A tryptophan on a strand of the green-plant 50S ribosomal protein L35Ae marked the site for this 69-residue minibinder. Around it lay other aromatic side chains, several arginines and a loop near the target's N terminus, all facing the binder's two helices.

Target sequence: MTKKENSPRLYVRAVVLGHKRGKSNVHEHTSLLQIENVQSKEDSKWYMGKRLVYIYKAKTLKNGSLYRSMWGRVTRPHGNTGVVRAKFKKNLPCTATGRRVRVFLYPSNI

Starting binder: MSKKEILKKMEELEEEFIKLDEELDRKEKESGDSDGDYDKHKEIYDKLLDVVIQFMKLEEELEEIERQQ

This is the structural model for those sequences.
Amino acid sequence: MTKKENSPRLYVRAVVLGHKRGKSNVHEHTSLLQIENVQSKEDSKWYMGKRLVYIYKAKTLKNGSLYRSMWGRVTRPHGNTGVVRAKFKKNLPCTATGRRVRVFLYPSNI
Amino acid sequence: MSKKEILKKMEELEEEFIKLDEELDRKEKESGDSDGDYDKHKEIYDKLLDVVIQFMKLEEELEEIERQQ
């Protein structure tokens, strides 16, 4: 778990590793995320249920902003090395692989 | 902006995020919608995104100041 003592923390960063498709549920897409500084399944459990966002910048304005967002939540651990599964309302584009998402620290478990 | 002013604004944005996140959770539970349904709760999601973008920009500014120290 990443901790910064001297500044407010709203989120931690995570990297999109790819997506996983269940053969029995082709209409749902599970994204795999590596949360920064999370290296074990036990540490990853703290993030279960947390809201997350993928933010990208478009070429044209929409509602006065160039920024676009894809919102979702962390759903469960994946494996034992700290990777988590996340579900977004809409599928992330394939170009999101390798890019950052932000995993919010609220509501806090503590 | 000074480092102190940046940190204060970031705290304010954090507080605003918490309030908006709680409101969104309530609204999504009320409607039975799944998480991340941007189109159905657009007004709240737009406010959340604005808060996050402001926070991100301040974070970058703070990192720049700290790198120069």

All structures and outcomes here were computed rather than measured, with each effect judged by comparing predicted interfaces. Each trial mutated the best design so far, called the reference, and its mutations were carried forward only if it improved on that design.

## Trial 1: D39V, I53W

In the predictions, D39V with I53W appeared to compromise binding severely. On binder helix 2, Ile53 had rested against target Tyr67, while Asp39 had no steady partner. The variant could not be placed reliably, so crowding by the larger tryptophan remained only a guess.

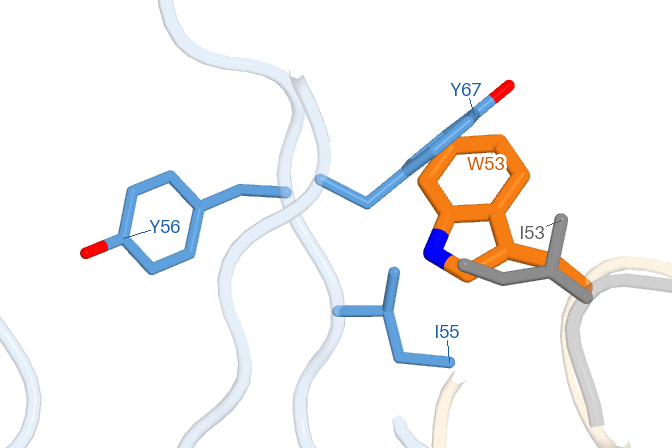
I53W, laid onto the earlier pose near target Ile55, Tyr56 and Tyr67, with the old side chain gray, the new one orange and target residues blue. Dashes in these pictures mark polar contacts in a single prediction; the text counts only contacts that most of the models share.

## Trial 2: L7I, D21S, L48Q

The call for L7I, D21S and L48Q was that predicted binding went up, making this the reference. Binder positions 7 and 48 kept their respective contacts with target Ser7 and Trp71. D21S gave up a salt bridge to target Arg51, and binder Asp35 lost one to target Arg73, while binder Glu66 reached target Lys4. These contacts did not readily explain the gain.

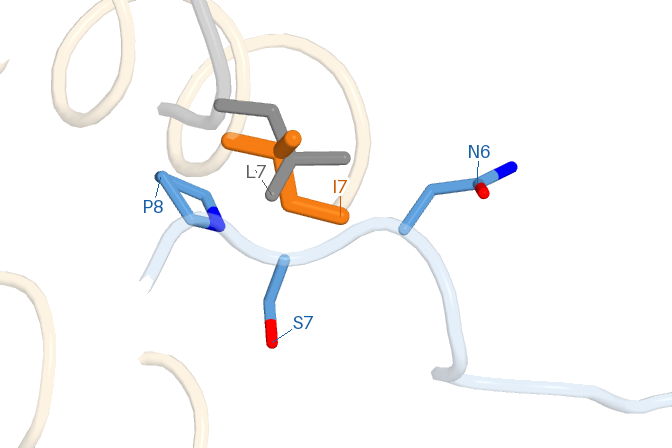
L7I beside target Asn6, Ser7 and Pro8.

## Trial 3: K9R, E11Y

Think of K9R with E11Y, both on helix 1, as a predicted upgrade to binding; both were kept. Binder Glu11 had touched only target Pro8, whereas tyrosine lay along target Asn6, Ser7 and Pro8 and hydrogen-bonded to the Asn6 backbone. A broad ring with a polar tip plausibly suited this loop. Binder position 9 made no steady contact, though its contribution was not separated out.

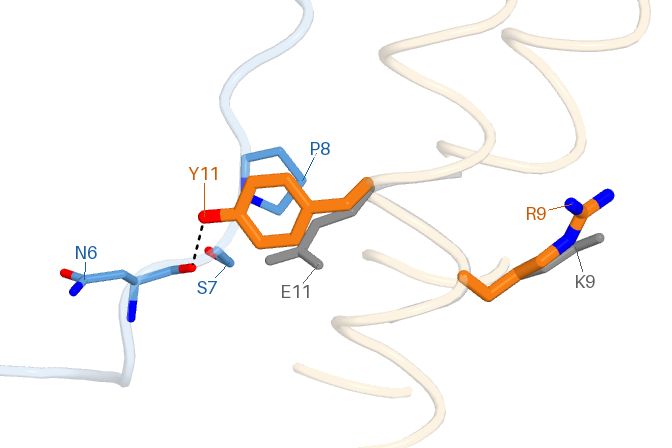
E11Y and K9R with target Asn6, Ser7 and Pro8.

## Trial 4: M10F, L49A

As modelled, M10F with L49A appeared to weaken binding greatly. Binder Leu49 had covered target Ile55 and Ser69, and alanine hardly reached that surface, probably leaving it underpacked. Binder Phe10 added contact with target Ser7, but its neighbour Tyr11 lost the hydrogen bond to target Asn6.

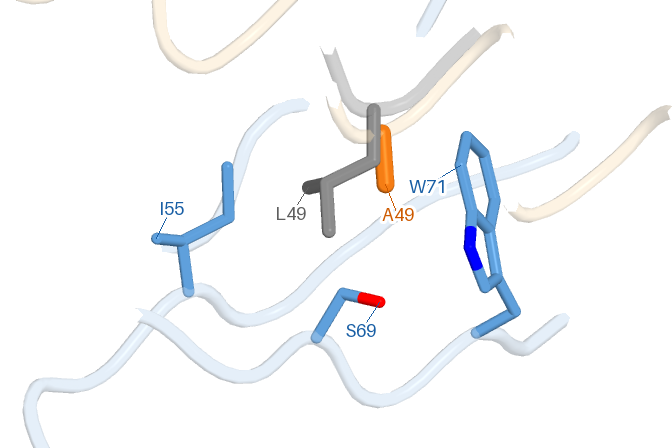
L49A opposite target Ile55, Ser69 and Trp71.

## Trial 5: K8R, E14Q, E15R

For K8R, E14Q and E15R, the computed call was flat binding, so the reference stood. Binder Gln14 preserved glutamate's hydrogen bond to target Tyr106 and added one to the backbone of target Arg9. Neither new arginine engaged the target, and binder Asp39 lost a salt bridge to target Lys89, perhaps offsetting the added bond.

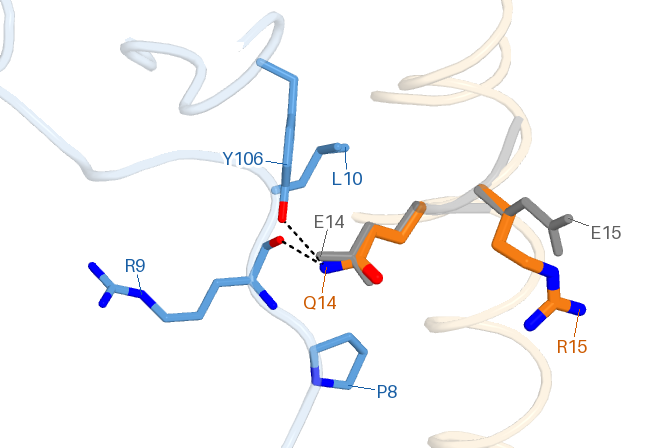
E14Q and E15R with target Pro8, Arg9, Leu10 and Tyr106.

## Trial 6: E14V, I53V, L62V

E14V, I53V and L62V amounted to a neutral change in predicted binding and were not kept. Binder Val14 traded the hydrogen bond to target Tyr106 for extra packing against target Leu10, possibly an even exchange. Binder Val53 still reached target Tyr67, and position 62 stayed peripheral.

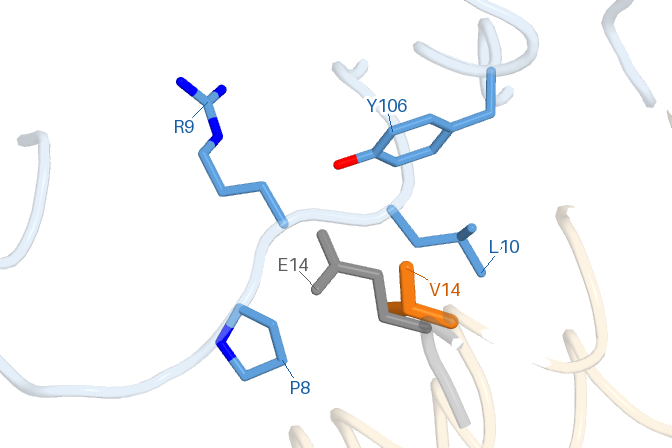
E14V among target Pro8, Leu10 and Tyr106.

## Trial 7: E14Q, E22N, E28Y, G36E

By the predictions, E14Q, E22N, E28Y and G36E appeared to boost binding, and all entered the reference. Binder Gln14 again linked the target's Arg9 backbone and Tyr106, as suits an amide that both donates and accepts hydrogen bonds. E28Y gave up salt bridges to target Arg51 and Arg73, binder Asn22 only grazed target Pro107, and Glu36 in the binder's loop had no steady partner. Since E14Q had also been part of a neutral trial, it could not take sole credit.

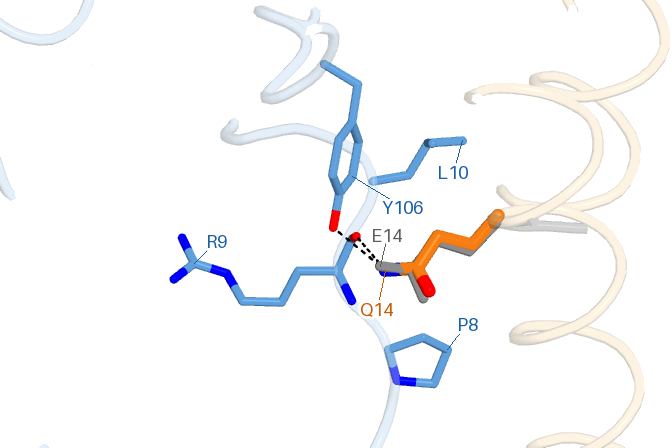
E14Q beside target Pro8, Arg9, Leu10 and Tyr106.

## Trial 8: F17R, D25W, E36K, E59Q

The verdict on F17R, D25W, E36K and E59Q was that predicted binding fell sharply. Binder Phe17 had nestled against target Leu10, Phe104 and Tyr106, a largely nonpolar patch probably ill suited to arginine's charge. D25W and E59Q also removed salt bridges to target Arg51 and Arg13, respectively, while binder position 36 stayed out of contact.

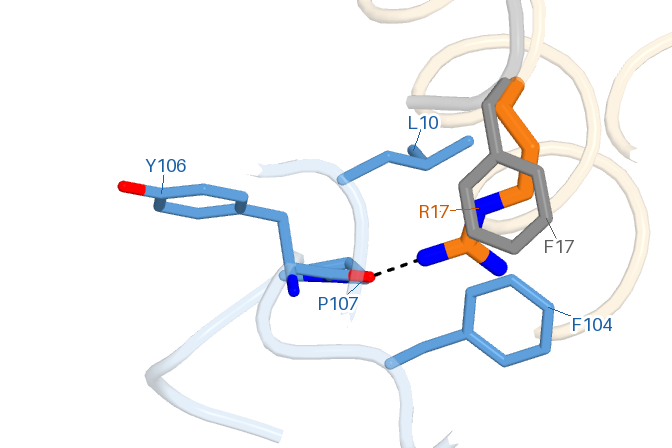
F17R with target Leu10, Phe104 and Tyr106.

## Trial 9: F17Q, I18L, L24I

Think of F17Q, I18L and L24I as a large downgrade to modelled binding. Binder Gln17 still met target Leu10 and Phe104 but no longer Tyr106, suggesting that a flexible amide replaced the ring poorly. Binder Leu18 stayed against target Tyr106, but Gln14 of the binder lost its hydrogen bond there, and L24I loosened contact with target Arg51.

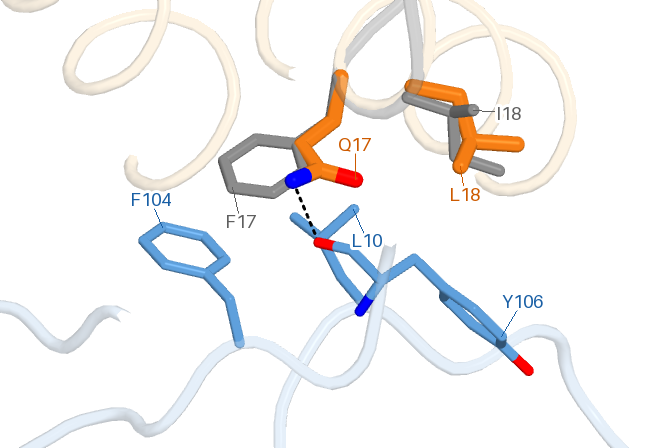
F17Q and I18L facing target Leu10, Phe104 and Tyr106.

## Trial 10: Y11L, E36N, Y45W, I53P

In the computation, Y11L, E36N, Y45W and I53P appeared to compromise binding. Binder Trp45 kept contact with target Trp71 and added Arg51, but Y11L removed the hydrogen bond to target Asn6. Binder Pro53 and Lys57 both lacked the earlier contacts with target Tyr67, perhaps because proline, with no backbone amide hydrogen, disturbed helix 2.

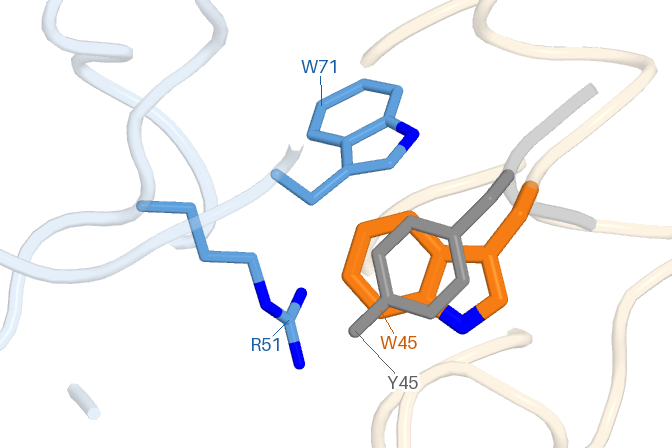
Y45W near target Arg51 and Trp71.

## Trial 11: M10H, Y45F, E59Y

The call for M10H, Y45F and E59Y put expected binding far down. Binder Glu59 had hydrogen-bonded to target Tyr11 and paired with target Arg13; the uncharged tyrosine did neither. Binder Asp25 also lost its salt bridge. These losses apparently outweighed new contacts from binder His10 to target Ser7 and from binder Phe45 to target Arg51.

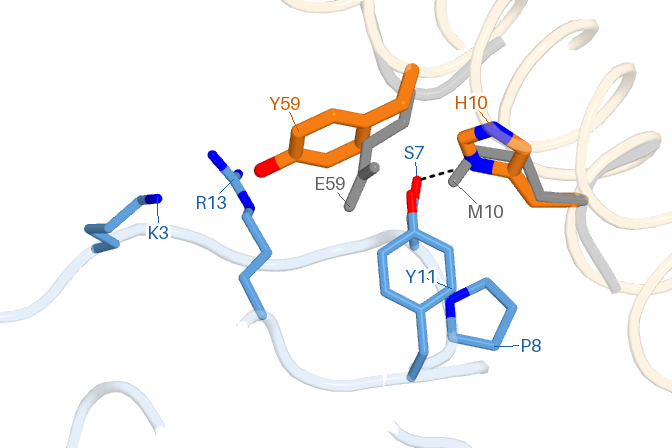
E59Y and M10H with target Lys3, Ser7, Tyr11 and Arg13.

## Trial 12: D39N, F55L, E63I

D39N, F55L and E63I made for a major downgrade in predicted binding. Binder Phe55 had spanned target Pro8 through Tyr11, whereas leucine merely brushed target Leu10. The other mutations erased salt bridges to target Lys89 and Arg13. The binder also shifted position, consistent with losing several anchors along helix 2 at once.

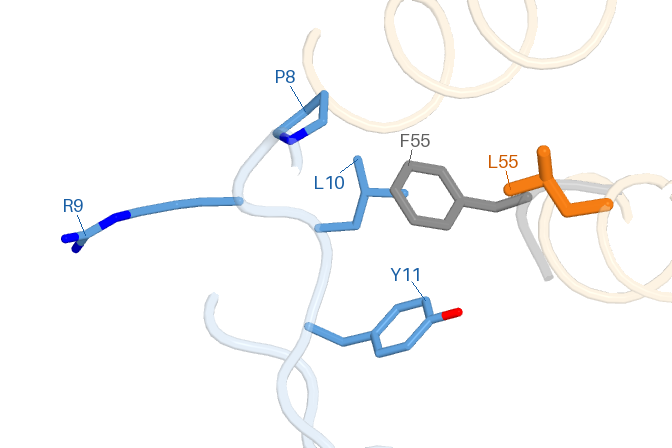
F55L beside target Pro8, Arg9, Leu10 and Tyr11.

## Trial 13: Y11W, F17L, F55Y, E66I

As predicted, binding appeared to suffer badly from Y11W, F17L, F55Y and E66I. Binder Trp11 kept the bond to target Asn6, and binder Ile66 had no steady contact. The smaller Leu17 of the binder fell short of target Tyr106. Binder Tyr55 gained a hydrogen bond to the target's Pro8 backbone but lost target Arg9, so its hydroxyl may have altered how the ring sat.

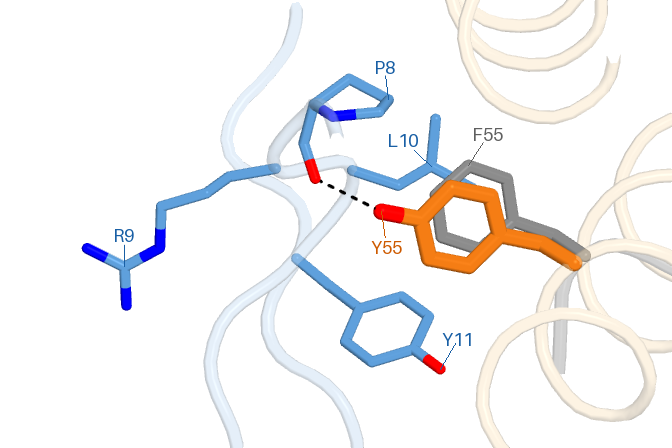
F55Y with target Pro8, Arg9, Leu10 and Tyr11.

## Trial 14: I7T, E36L, D39E, L49Q

For I7T, E36L, D39E and L49Q, the call was lower modelled binding. Binder Gln49 hydrogen-bonded to target Ser69 and the Tyr67 backbone but abandoned target Ile55. As with alanine, losing leucine's nonpolar contact was a plausible cost. Binder Glu39 retained the salt bridge to target Lys89, and binder Leu36 gained packing on target Gly72 and Lys87.

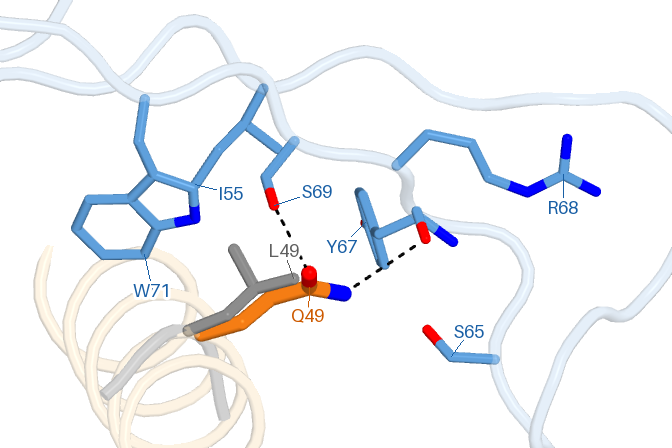
L49Q near target Ile55, Tyr67 and Ser69.

## Trial 15: Y38W, L49M, E59F

Think of Y38W, L49M and E59F as a downgrade to computed binding. Binder Met49 preserved leucine's contacts, while binder Trp38 exchanged target Trp71 for Phe88. The likelier cost lay at target Arg13, which lost its salt bridges to both binder positions 59 and 63.

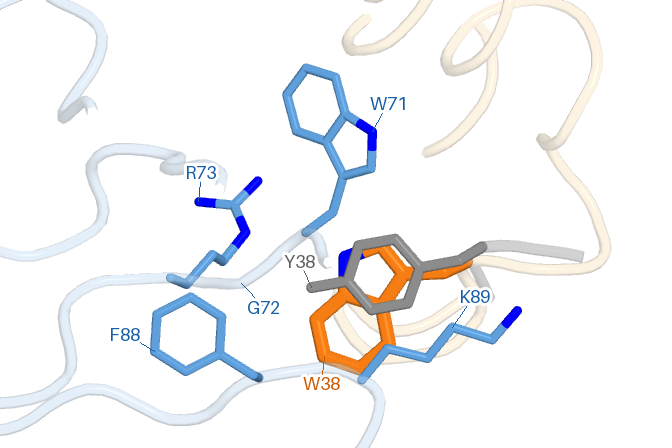
Y38W among target Trp71, Phe88 and Lys89.

## Trial 16: F17I, L24Y, F55Y

In the predictions, F17I, L24Y and F55Y appeared to compromise binding heavily. Binder Ile17 reached the same partners as phenylalanine, a reminder that touching need not mean fitting equally well. Binder Tyr55 again bonded to the target's Pro8 backbone while losing target Arg9. Target Arg51 lost both packing from binder position 24 and its salt bridge to binder Asp25, leaving several possible causes.

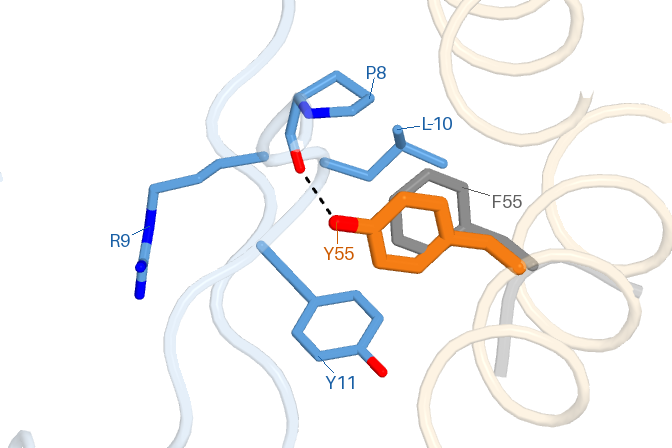
F55Y facing target Pro8, Arg9, Leu10 and Tyr11.

## What the predictions favored

The best design came from trial 7, with predicted binding far better than the start. It carried L7I, K9R, E11Y, E14Q, D21S, E22N, E28Y, G36E and L48Q.

Final binder: MSKKEIIKRMYELQEEFIKLSNELDRKYKESGDSDEDYDKHKEIYDKQLDVVIQFMKLEEELEEIERQQ

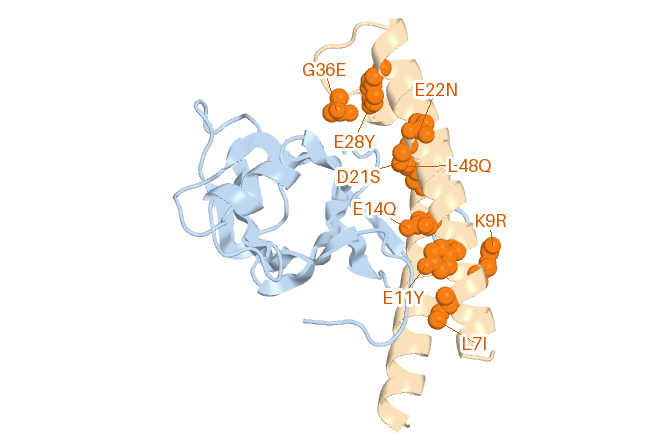
The final complex, with the target pale blue, the binder pale orange and side chains that differ from the start as orange spheres.

The predictions favored a nonpolar centre: binder Phe17 against target Leu10, Phe104 and Tyr106, binder Phe55 along target residues 8 to 11, and binder Leu49 on target Ile55. Binder Tyr38, Tyr45 and Gln48 surrounded target Trp71, and a branched aliphatic residue at binder position 53 met target Tyr67.

Around that centre, they favored side chains able to hydrogen-bond to the backbone of the target's N-terminal loop, as binder Tyr11 and Gln14 did. They also favored acids facing the target's basic residues: binder Asp25 for target Arg51, Asp39 for target Lys89, and Glu59 and Glu63 for target Arg13. The acids at binder positions 21 and 28 were dispensable.

Because mutations always came in groups, each preference remained an inference. With that caution, the predictions argued against replacing either central phenylalanine, making binder position 49 small or polar, putting tryptophan or proline at 53, or removing the charge at 59.